# Fitting a nanobody to a phosphatase surface

How does a binder grip a patch where proline rings lie beside charged side chains and exposed backbone? The rings offer nonpolar surface, while the polar groups need new partners if they are to give up water. This is the problem posed by a site on a protein-tyrosine-phosphatase from Acidihalobacter. All structures here are computed, and every verdict on binding is a prediction drawn from a modelled interface, with nothing measured.

Target sequence: MPYKRPARVLFVATDTAAADIGARAARLGAGWIEPRAALAPPQATALAWADLVVSLDQDARDTLPPLPPIARHVHWPPASATEREQRIRGMLGGLRLLSRIEEDTA

Starting nanobody: EVQLVESGGGLVQAGGSLRLFCAASGFRFSSYKAAWLRQAPGKRREWVALITKNGKTVYADSVKDRFTISRDNAKNTVSLQMNSLKPEDTAIYFCARNKSGNNWLWGQGTQVTVSS

Computed backbone of the complex, before any changes:
């Protein structure tokens, strides 16, 4: 029986930016996302876990292997803390929109 | 027409070696990262090895130190050298290329069977 769960978001970077952004996403997106952080390249189990993979620098993007077909990848270039927070809020807005669409079609 | 064609699969004894090739047509591999994936019977397709445009390589833990991905941009090919093969490596092996997102182009695959 399928049922809605928080989106599993994996943040991937070559430095500690993934952990920093993951912690902020956890606070801002409580109930909507379950964030994790990984150093590039992430382990296969992390990739299999994720619904969305977010690469935070070019090397993280370039070394990202194929994801499961239903998973998505987006790239967030290096940015200020303010820009990164705006991206997190935009991601949460998109998840809210998808939740409304699913309710209408269920 | 954009295509990837895998070759070099076959039957090999455990402990043996095999080299797979992936030929691209309709595009230049030099503009893309490439990967090998495999799908064993009853299992989901899993990635095995990746090579970036600039030649950096990444391997799944299960094949690290046994498999080597390489590219030859002049021949427009990518290859996978597989050493110390185990029965668990039995699968259909797929070549893939990607530039951005999770939009990979796949080949048709080549069968590798490792007998004990």
């Amino acid at each position: 029986m399928p049922y809605k769960r928080p989106a599993r978001v994996l943040f991937v970077a070559t430095d500690t930016a993934a952990a920093d952004i993951g912690a902020r996403a956890a606070r801002l997106g409580a109930g909507w996302i379950e964030p994790r952080a990984a150093l590039a390249p992430p382990q296969a189990t992390a990739l299999a876990w994720a619904d969305l993979v977010v690469s935070l620098d070019q090397d993280a993007r370039d070394t990202l292997p194929p994801l499961p077909p239903i998973a998505r990848h987006v790239h967030w270039p290096p940015a200020s803390a303010t820009e990164r927070e705006q991206r997190i809020r935009g991601m949460l807005g998109g998840l809210r929109l998808l939740s409304r669409i699913e309710e209408d079609t269920a | 027409e954009v295509q990837l064609v895998e070759s070099g699969g076959g039957l090999v004894q455990a402990g043996g070696s095999l080299r797979l090739f992936c030929a691209a047509s309709g595009f230049r591999f030099s503009s893309y990262k490439a990967a090998w994936l495999r799908q064993a019977p009853g299992k989901r397709r899993e990635w095995v090895a990746l090579i970036t445009k600039n030649g950096k390589t990444v391997y799944a833990d299960s094949v690290k130190d046994r498999f080597t991905i390489s590219r030859d941009n002049a021949k427009n090919t990518v290859s996978l050298q597989m050493n110390s093969l185990k029965p668990e490596d039995t699968a259909i092996y797929f070549c893939a290329r990607n530039k951005s997102g999770n939009n990979w182009l796949w080949g048709q695959g080549t069968q590798v069977t490792v007998s004990s």

Residues are numbered sequentially along each chain, not by an antibody scheme. Each design is compared with the parent sequence, the best one up to that point.

## CDR2 and CDR3 around the target's proline pair

At the outset, the binder's Ala35, Leu37, Trp47, Trp104 and Trp106 gather around the target's Pro65–Pro66 pair. CDR2 lies against target Thr63, and the binder's Lys33 and Asn102 hydrogen-bond to the target's backbone.

What happens to binding with the swap of Leu50 to Gln? It likely falls steeply. In the parent sequence, this CDR2 leucine rests against target Thr63 and Pro65. With glutamine, the binder cannot be placed reliably, so there are no new contacts to inspect. A reasonable inference is that a polar amide is a poor substitute for hydrocarbon beside a proline ring.

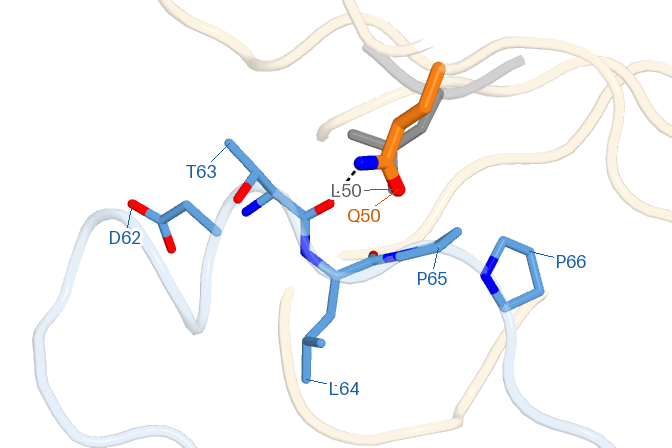
Leu50 to Gln, with the old side chain in gray, the new one in orange, and target residues Asp62 through Pro66 in blue. Dashes in these pictures mark polar contacts in a single prediction; the text counts only contacts that most of the models share.

Does Gly101 to Pro weaken binding? No, predicted binding looks about the same, and the parent sequence stays. Glycine and proline alike only graze target His73 from this CDR3 position. Elsewhere, the binder's Lys33 and Trp47 gain hydrogen bonds to the backbone of target Asp62 and Pro42, while its Asn102 loses the bond to target Leu67 and some packing shifts. These changes may roughly cancel.

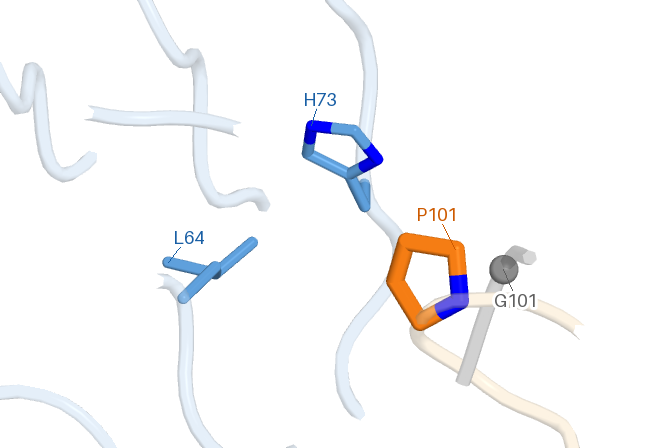
Gly101 to Pro near target Leu64 and His73, with the old binder laid onto the new pose.

True or false: Val58 to Thr, together with Gly101 to Ile, would boost affinity? False; predicted affinity drops sharply, and no dependable complex emerges. Val58 in CDR2 ordinarily touches target Pro41 and Thr63. Threonine keeps its shape but puts a hydroxyl in place of a methyl, while isoleucine adds bulk near target His73. Either swap could be responsible.

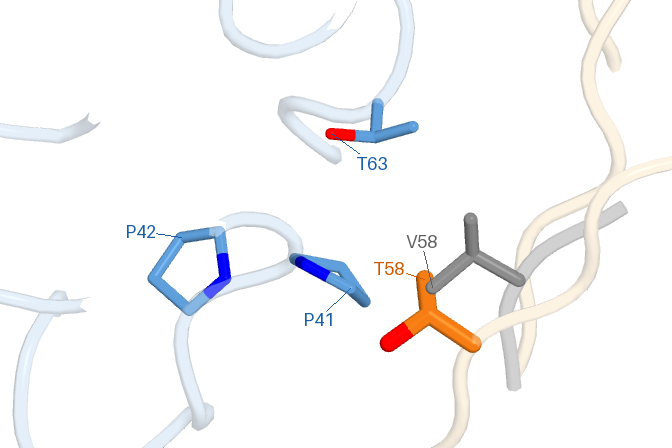
Val58 to Thr beside target Pro41, Pro42 and Thr63.

Is the design with Asn98 to Glu and Gly101 to Leu predicted to be the better binder? Yes, and both CDR3 swaps enter the parent sequence. Asn98 has no lasting contact, whereas Glu98 forms a salt bridge with target Arg61. Leu101 reaches target Arg61, His73 and Val74, where glycine offers almost nothing. The binder's Asn102 shifts from target Leu67 toward Arg72, and its Lys33 gains a bond to the backbone of target Asp62, though it now lies near the like charge of Arg61. Charge pairing and added packing are both plausible benefits, but their shares cannot be separated.

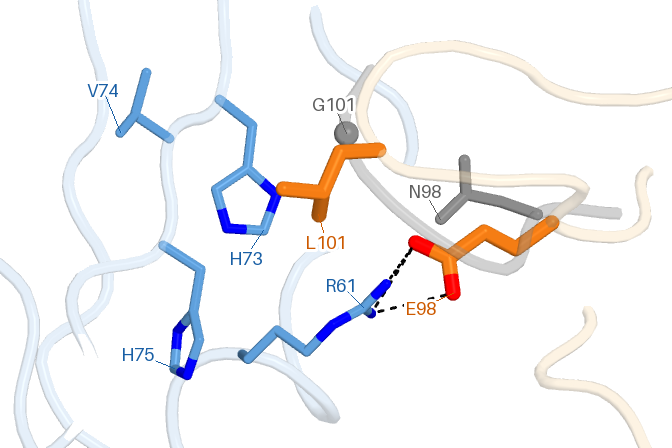
Asn98 to Glu and Gly101 to Leu, with target Arg61, His73, Val74 and His75.

## Along the target's Arg61 to His73 stretch

How does binding respond to Ala35 to Pro, Leu50 to Ile and Thr52 to Leu? It likely goes down. In CDR1, Pro35 meets target Pro66 more fully than alanine does. In CDR2, however, Ile50 only skims the surface where leucine leans on target Thr63, and Leu52 touches Thr63 where threonine touches target Asp62. The binder's Lys56 and Val58 also lose Thr63, and its Leu101 loses target Arg61. The new shapes may disturb their neighbours' fit.

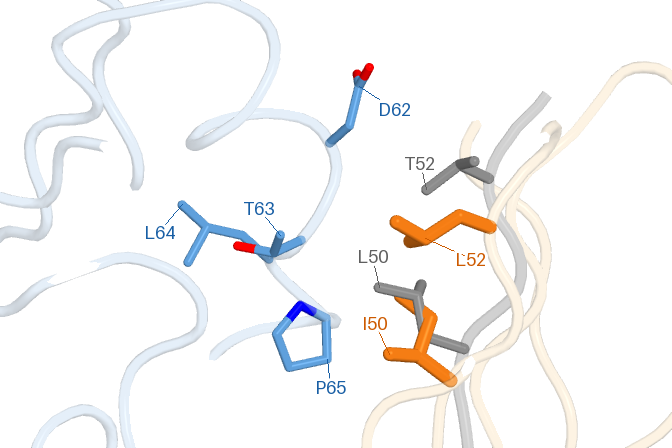
Leu50 to Ile and Thr52 to Leu beside target Asp62 through Pro65.

Do Val58 to Gly, Leu101 to Ile and Asn102 to Leu weaken binding? Yes, the prediction is far weaker, with no trustworthy bound arrangement. Glycine removes the side chain that meets target Pro41 and Thr63, and isoleucine changes the branching beside target Arg61. Leucine lacks the amide of Asn102, a residue that hydrogen-bonds to the backbone of target His73 in the parent sequence. Any of these could contribute.

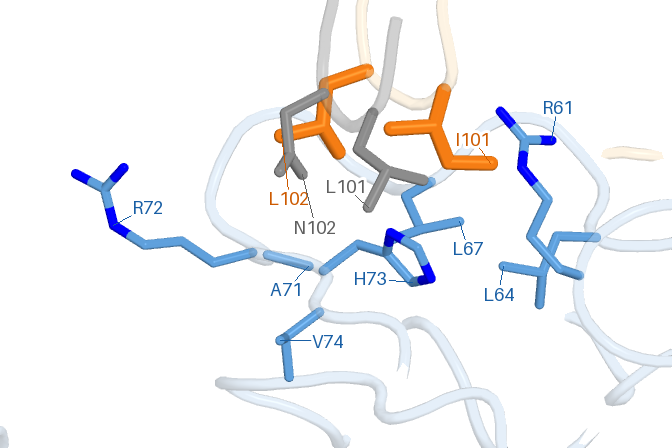
Leu101 to Ile and Asn102 to Leu near target Arg61, Arg72, His73 and Val74.

True or false: Trp104 to Gln would raise affinity? False; it is expected to fall a long way, and the binder finds no convincing position. This CDR3 tryptophan lies against target Pro65 and Pro66. Aromatic faces pair well with proline rings, and a smaller, polar glutamine probably cannot replace that broad contact.

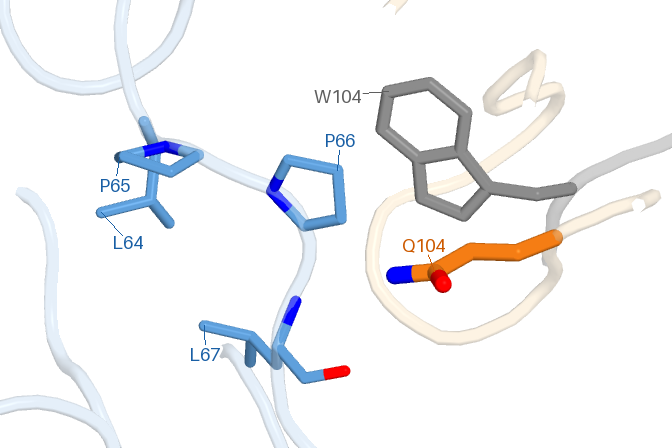
Trp104 to Gln beside target Leu64, Pro65, Pro66 and Leu67.

Is a design carrying Lys56 to Val and Asn102 to Ser predicted to bind better? No, much worse. Lys56 in CDR2 rests on target Thr63, which valine scarcely reaches. Asn102 contacts target Arg72 and His73 and bonds to the latter's backbone, while serine only brushes His73. Both replacements may simply be too short.

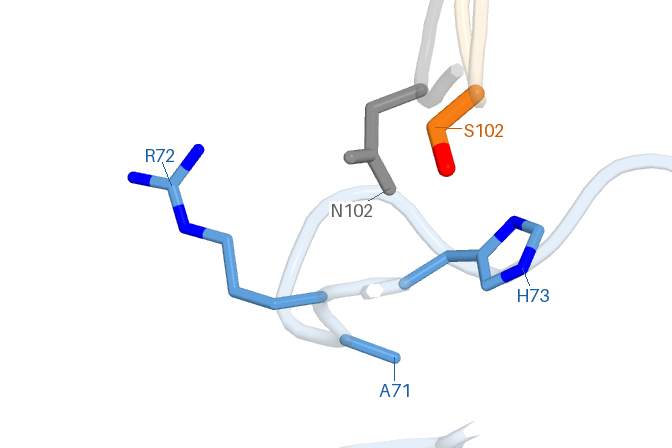
Asn102 to Ser with target Ala71, Arg72 and His73.

What happens with Leu101 to Phe and Trp104 to Leu? Binding likely declines severely, and the complex is too uncertain to read. Phenylalanine brings a rigid ring to the place where leucine fits against target Arg61, His73 and Val74. Leu104 remains nonpolar but offers the target's proline pair less surface. Losing tryptophan is a plausible cause, given the glutamine result, although this design does not isolate it.

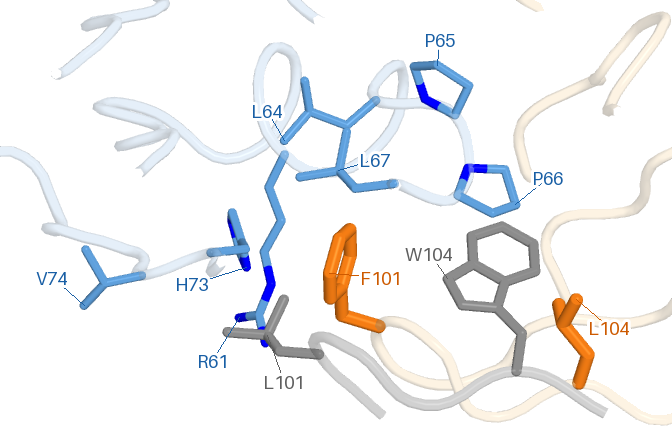
Leu101 to Phe and Trp104 to Leu near target Arg61, Pro65, Pro66 and His73.

Does Lys33 to His weaken binding? Yes, greatly, according to a prediction that leaves the binder's placement unresolved. From CDR1, Lys33 hydrogen-bonds to the backbone of target Arg61, Asp62 and Leu64, where a helix ends. Carbonyl oxygens at a helix end welcome a positive amine. Histidine, shorter and mostly neutral, probably cannot serve them in the same way.

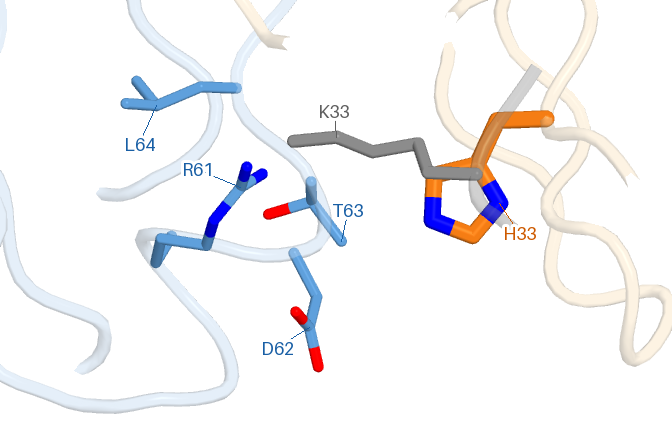
Lys33 to His beside target Arg61 through Leu64.

## The flanks at target Pro41 and His73

True or false: Val58 to Phe would boost affinity? True; predicted affinity rises, and Phe58 joins the parent sequence. It touches the same target residues as valine, Pro41 and Thr63, but its ring may cover them better. The binder's Trp47 also gains contact with target Pro41 and a bond to the backbone of target Pro42, and the backbone of binder Asp61 bonds to target Gln43. These gains apparently outweigh contacts lost by the binder's Thr52, Lys56 and Leu101.

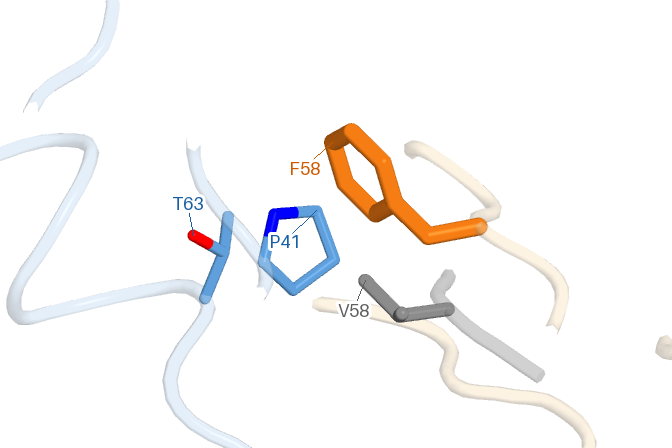
Val58 to Phe with target Pro41 and Thr63.

Do Ser31 to Asn, Phe58 to Thr and Leu101 to Gly make a better binder? No, the design is predicted to be far worse and has no reliable docking position. Ser31 in CDR1 has no persistent contact to lose. Suspicion therefore falls on removing the ring beside target Pro41 and Thr63, the leucine beside target Arg61 and His73, or both.

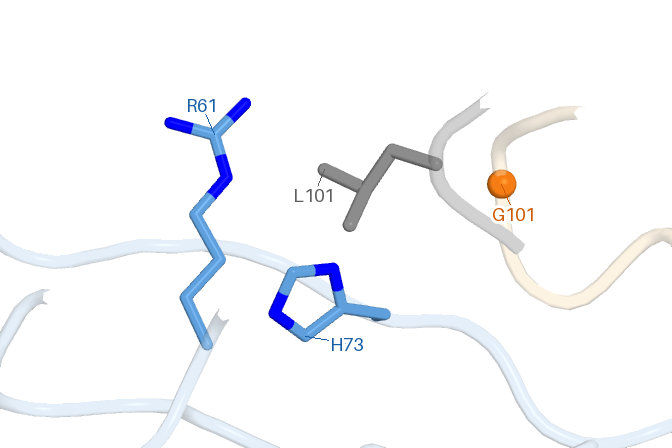
Leu101 to Gly with target Arg61 and His73.

What becomes of binding after Ala35 to Gly, Thr52 to Ser and Phe58 to Leu? It likely drops a great deal, with no credible complex to examine. In the parent sequence, Ala35 lightly touches target Pro66, Thr52 skims target Asp62 and Thr63, and Phe58 sits against target Pro41 and Thr63. Every swap trims a side chain, so lost packing is a reasonable guess, though glycine could also loosen the fold.

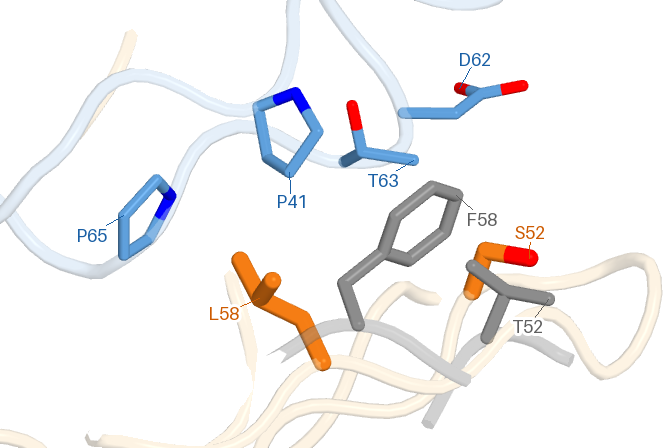
Phe58 to Leu and Thr52 to Ser near target Pro41, Asp62, Thr63 and Pro65.

Do Ser31 to Asp, Ala34 to Val and Leu101 to Asp weaken binding? No, they are predicted to strengthen it, and all three pass into the parent sequence. Asp101 gives up leucine's contact with target Arg61 but stays against target His73 and adds a hydrogen bond to it. The binder's Asn102 moves from His73 back to target Leu67. A carboxylate is a natural partner for histidine, which may explain the gain. CDR1 positions 31 and 34 make no steady contact before or after, yet indirect help from them cannot be excluded.

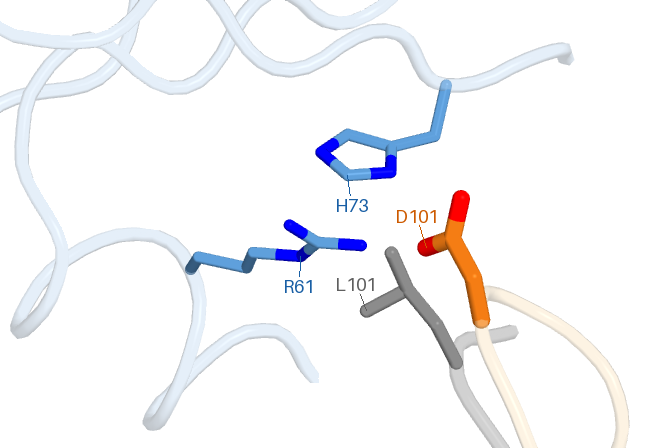
Leu101 to Asp with target Arg61 and His73.

## The binder's rings and the target's prolines

True or false: Phe58 to His with Trp104 to Leu would improve affinity? False; computed affinity is far lower, and no well-defined complex results. Histidine offers target Pro41 and Thr63 a smaller, more polar ring, while leucine takes the aromatic face away from target Pro65 and Pro66. Both patches may suffer.

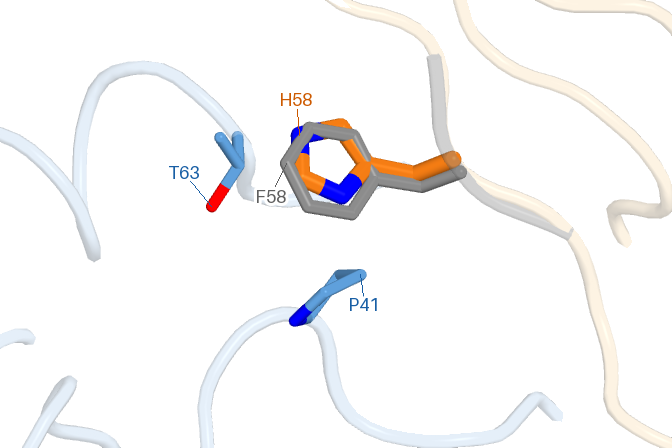
Phe58 to His beside target Pro41 and Thr63.

Is the design with Asp101 to Gly, Asn102 to Ile and Trp104 to Val predicted to be better? No, far worse, and its bound position is uncertain. These CDR3 swaps remove the hydrogen-bond partner of target His73, alter the residue against target Leu67, and shrink the cover over the target's proline pair. The result fits the other tryptophan replacements without singling out that swap.

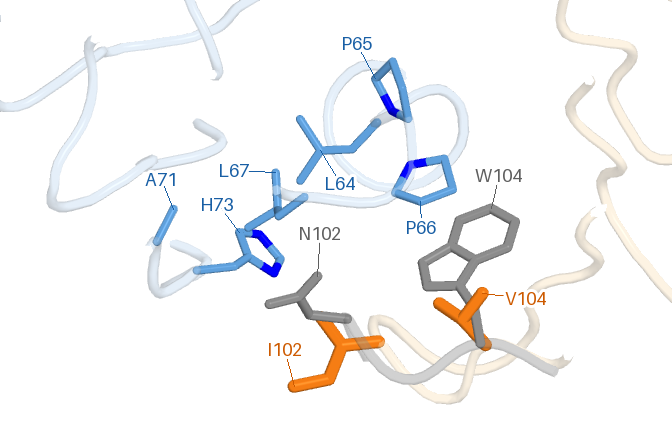
Trp104 to Val and Asn102 to Ile near target Pro65, Pro66, Leu67 and His73.

What happens to binding with Phe58 to Tyr? It likely stays put, so the parent sequence keeps phenylalanine. Tyrosine lies against target Pro41 and Thr63 just as phenylalanine does. This suggests that the shared ring does the work and the hydroxyl matters little.

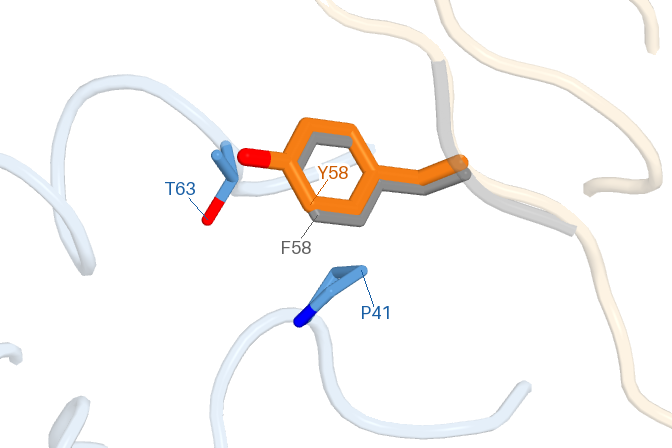
Phe58 to Tyr beside target Pro41 and Thr63.

## The whole interface

The best design carries Ser31 to Asp, Ala34 to Val, Val58 to Phe, Asn98 to Glu and Gly101 to Asp, the last by way of leucine. It is predicted to bind far better than the starting nanobody, and its interface is modelled with confidence.

Final sequence: EVQLVESGGGLVQAGGSLRLFCAASGFRFSDYKVAWLRQAPGKRREWVALITKNGKTFYADSVKDRFTISRDNAKNTVSLQMNSLKPEDTAIYFCAREKSDNNWLWGQGTQVTVSS

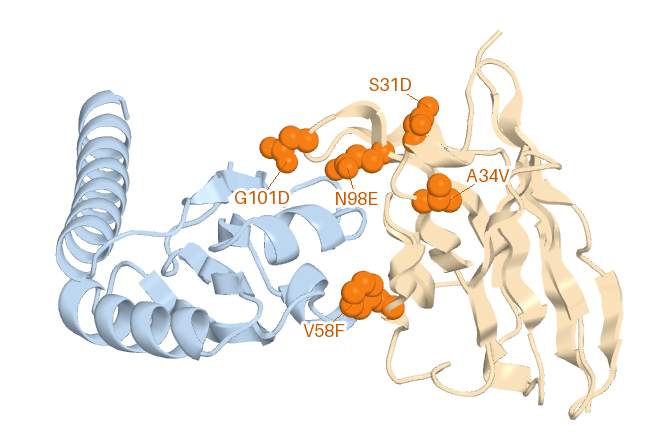
The whole final complex, with the target in pale blue, the binder in pale orange, and side chains that differ from the start as orange spheres.

The predictions favor broad nonpolar cover for the target's prolines. The binder's Trp104 lies on target Pro65 and Pro66, joined there by Ala35, Leu37, Trp47 and Trp106. Phenylalanine or tyrosine at binder position 58 suits target Pro41 and Thr63, and leucine is favored at position 50, also beside Thr63.

Around that core, they favor well-matched polar groups on the binder: Lys33 for the backbone at the target's helix end, Asp101 for target His73, and Asn102 beside target Leu67. Glu98 is retained too, although its salt bridge to target Arg61 is not among the final contacts. The evidence for Glu98, Asp101 and Asn102 comes only from combined swaps.

The clearest things to avoid are glutamine at binder positions 50 or 104 and histidine at 33, each of which sharply lowers predicted binding on its own. Smaller aliphatic residues at 104, glycine, threonine, leucine or histidine at 58, and replacements for Asn102 also appear only in designs predicted to be much weaker, though always alongside other swaps.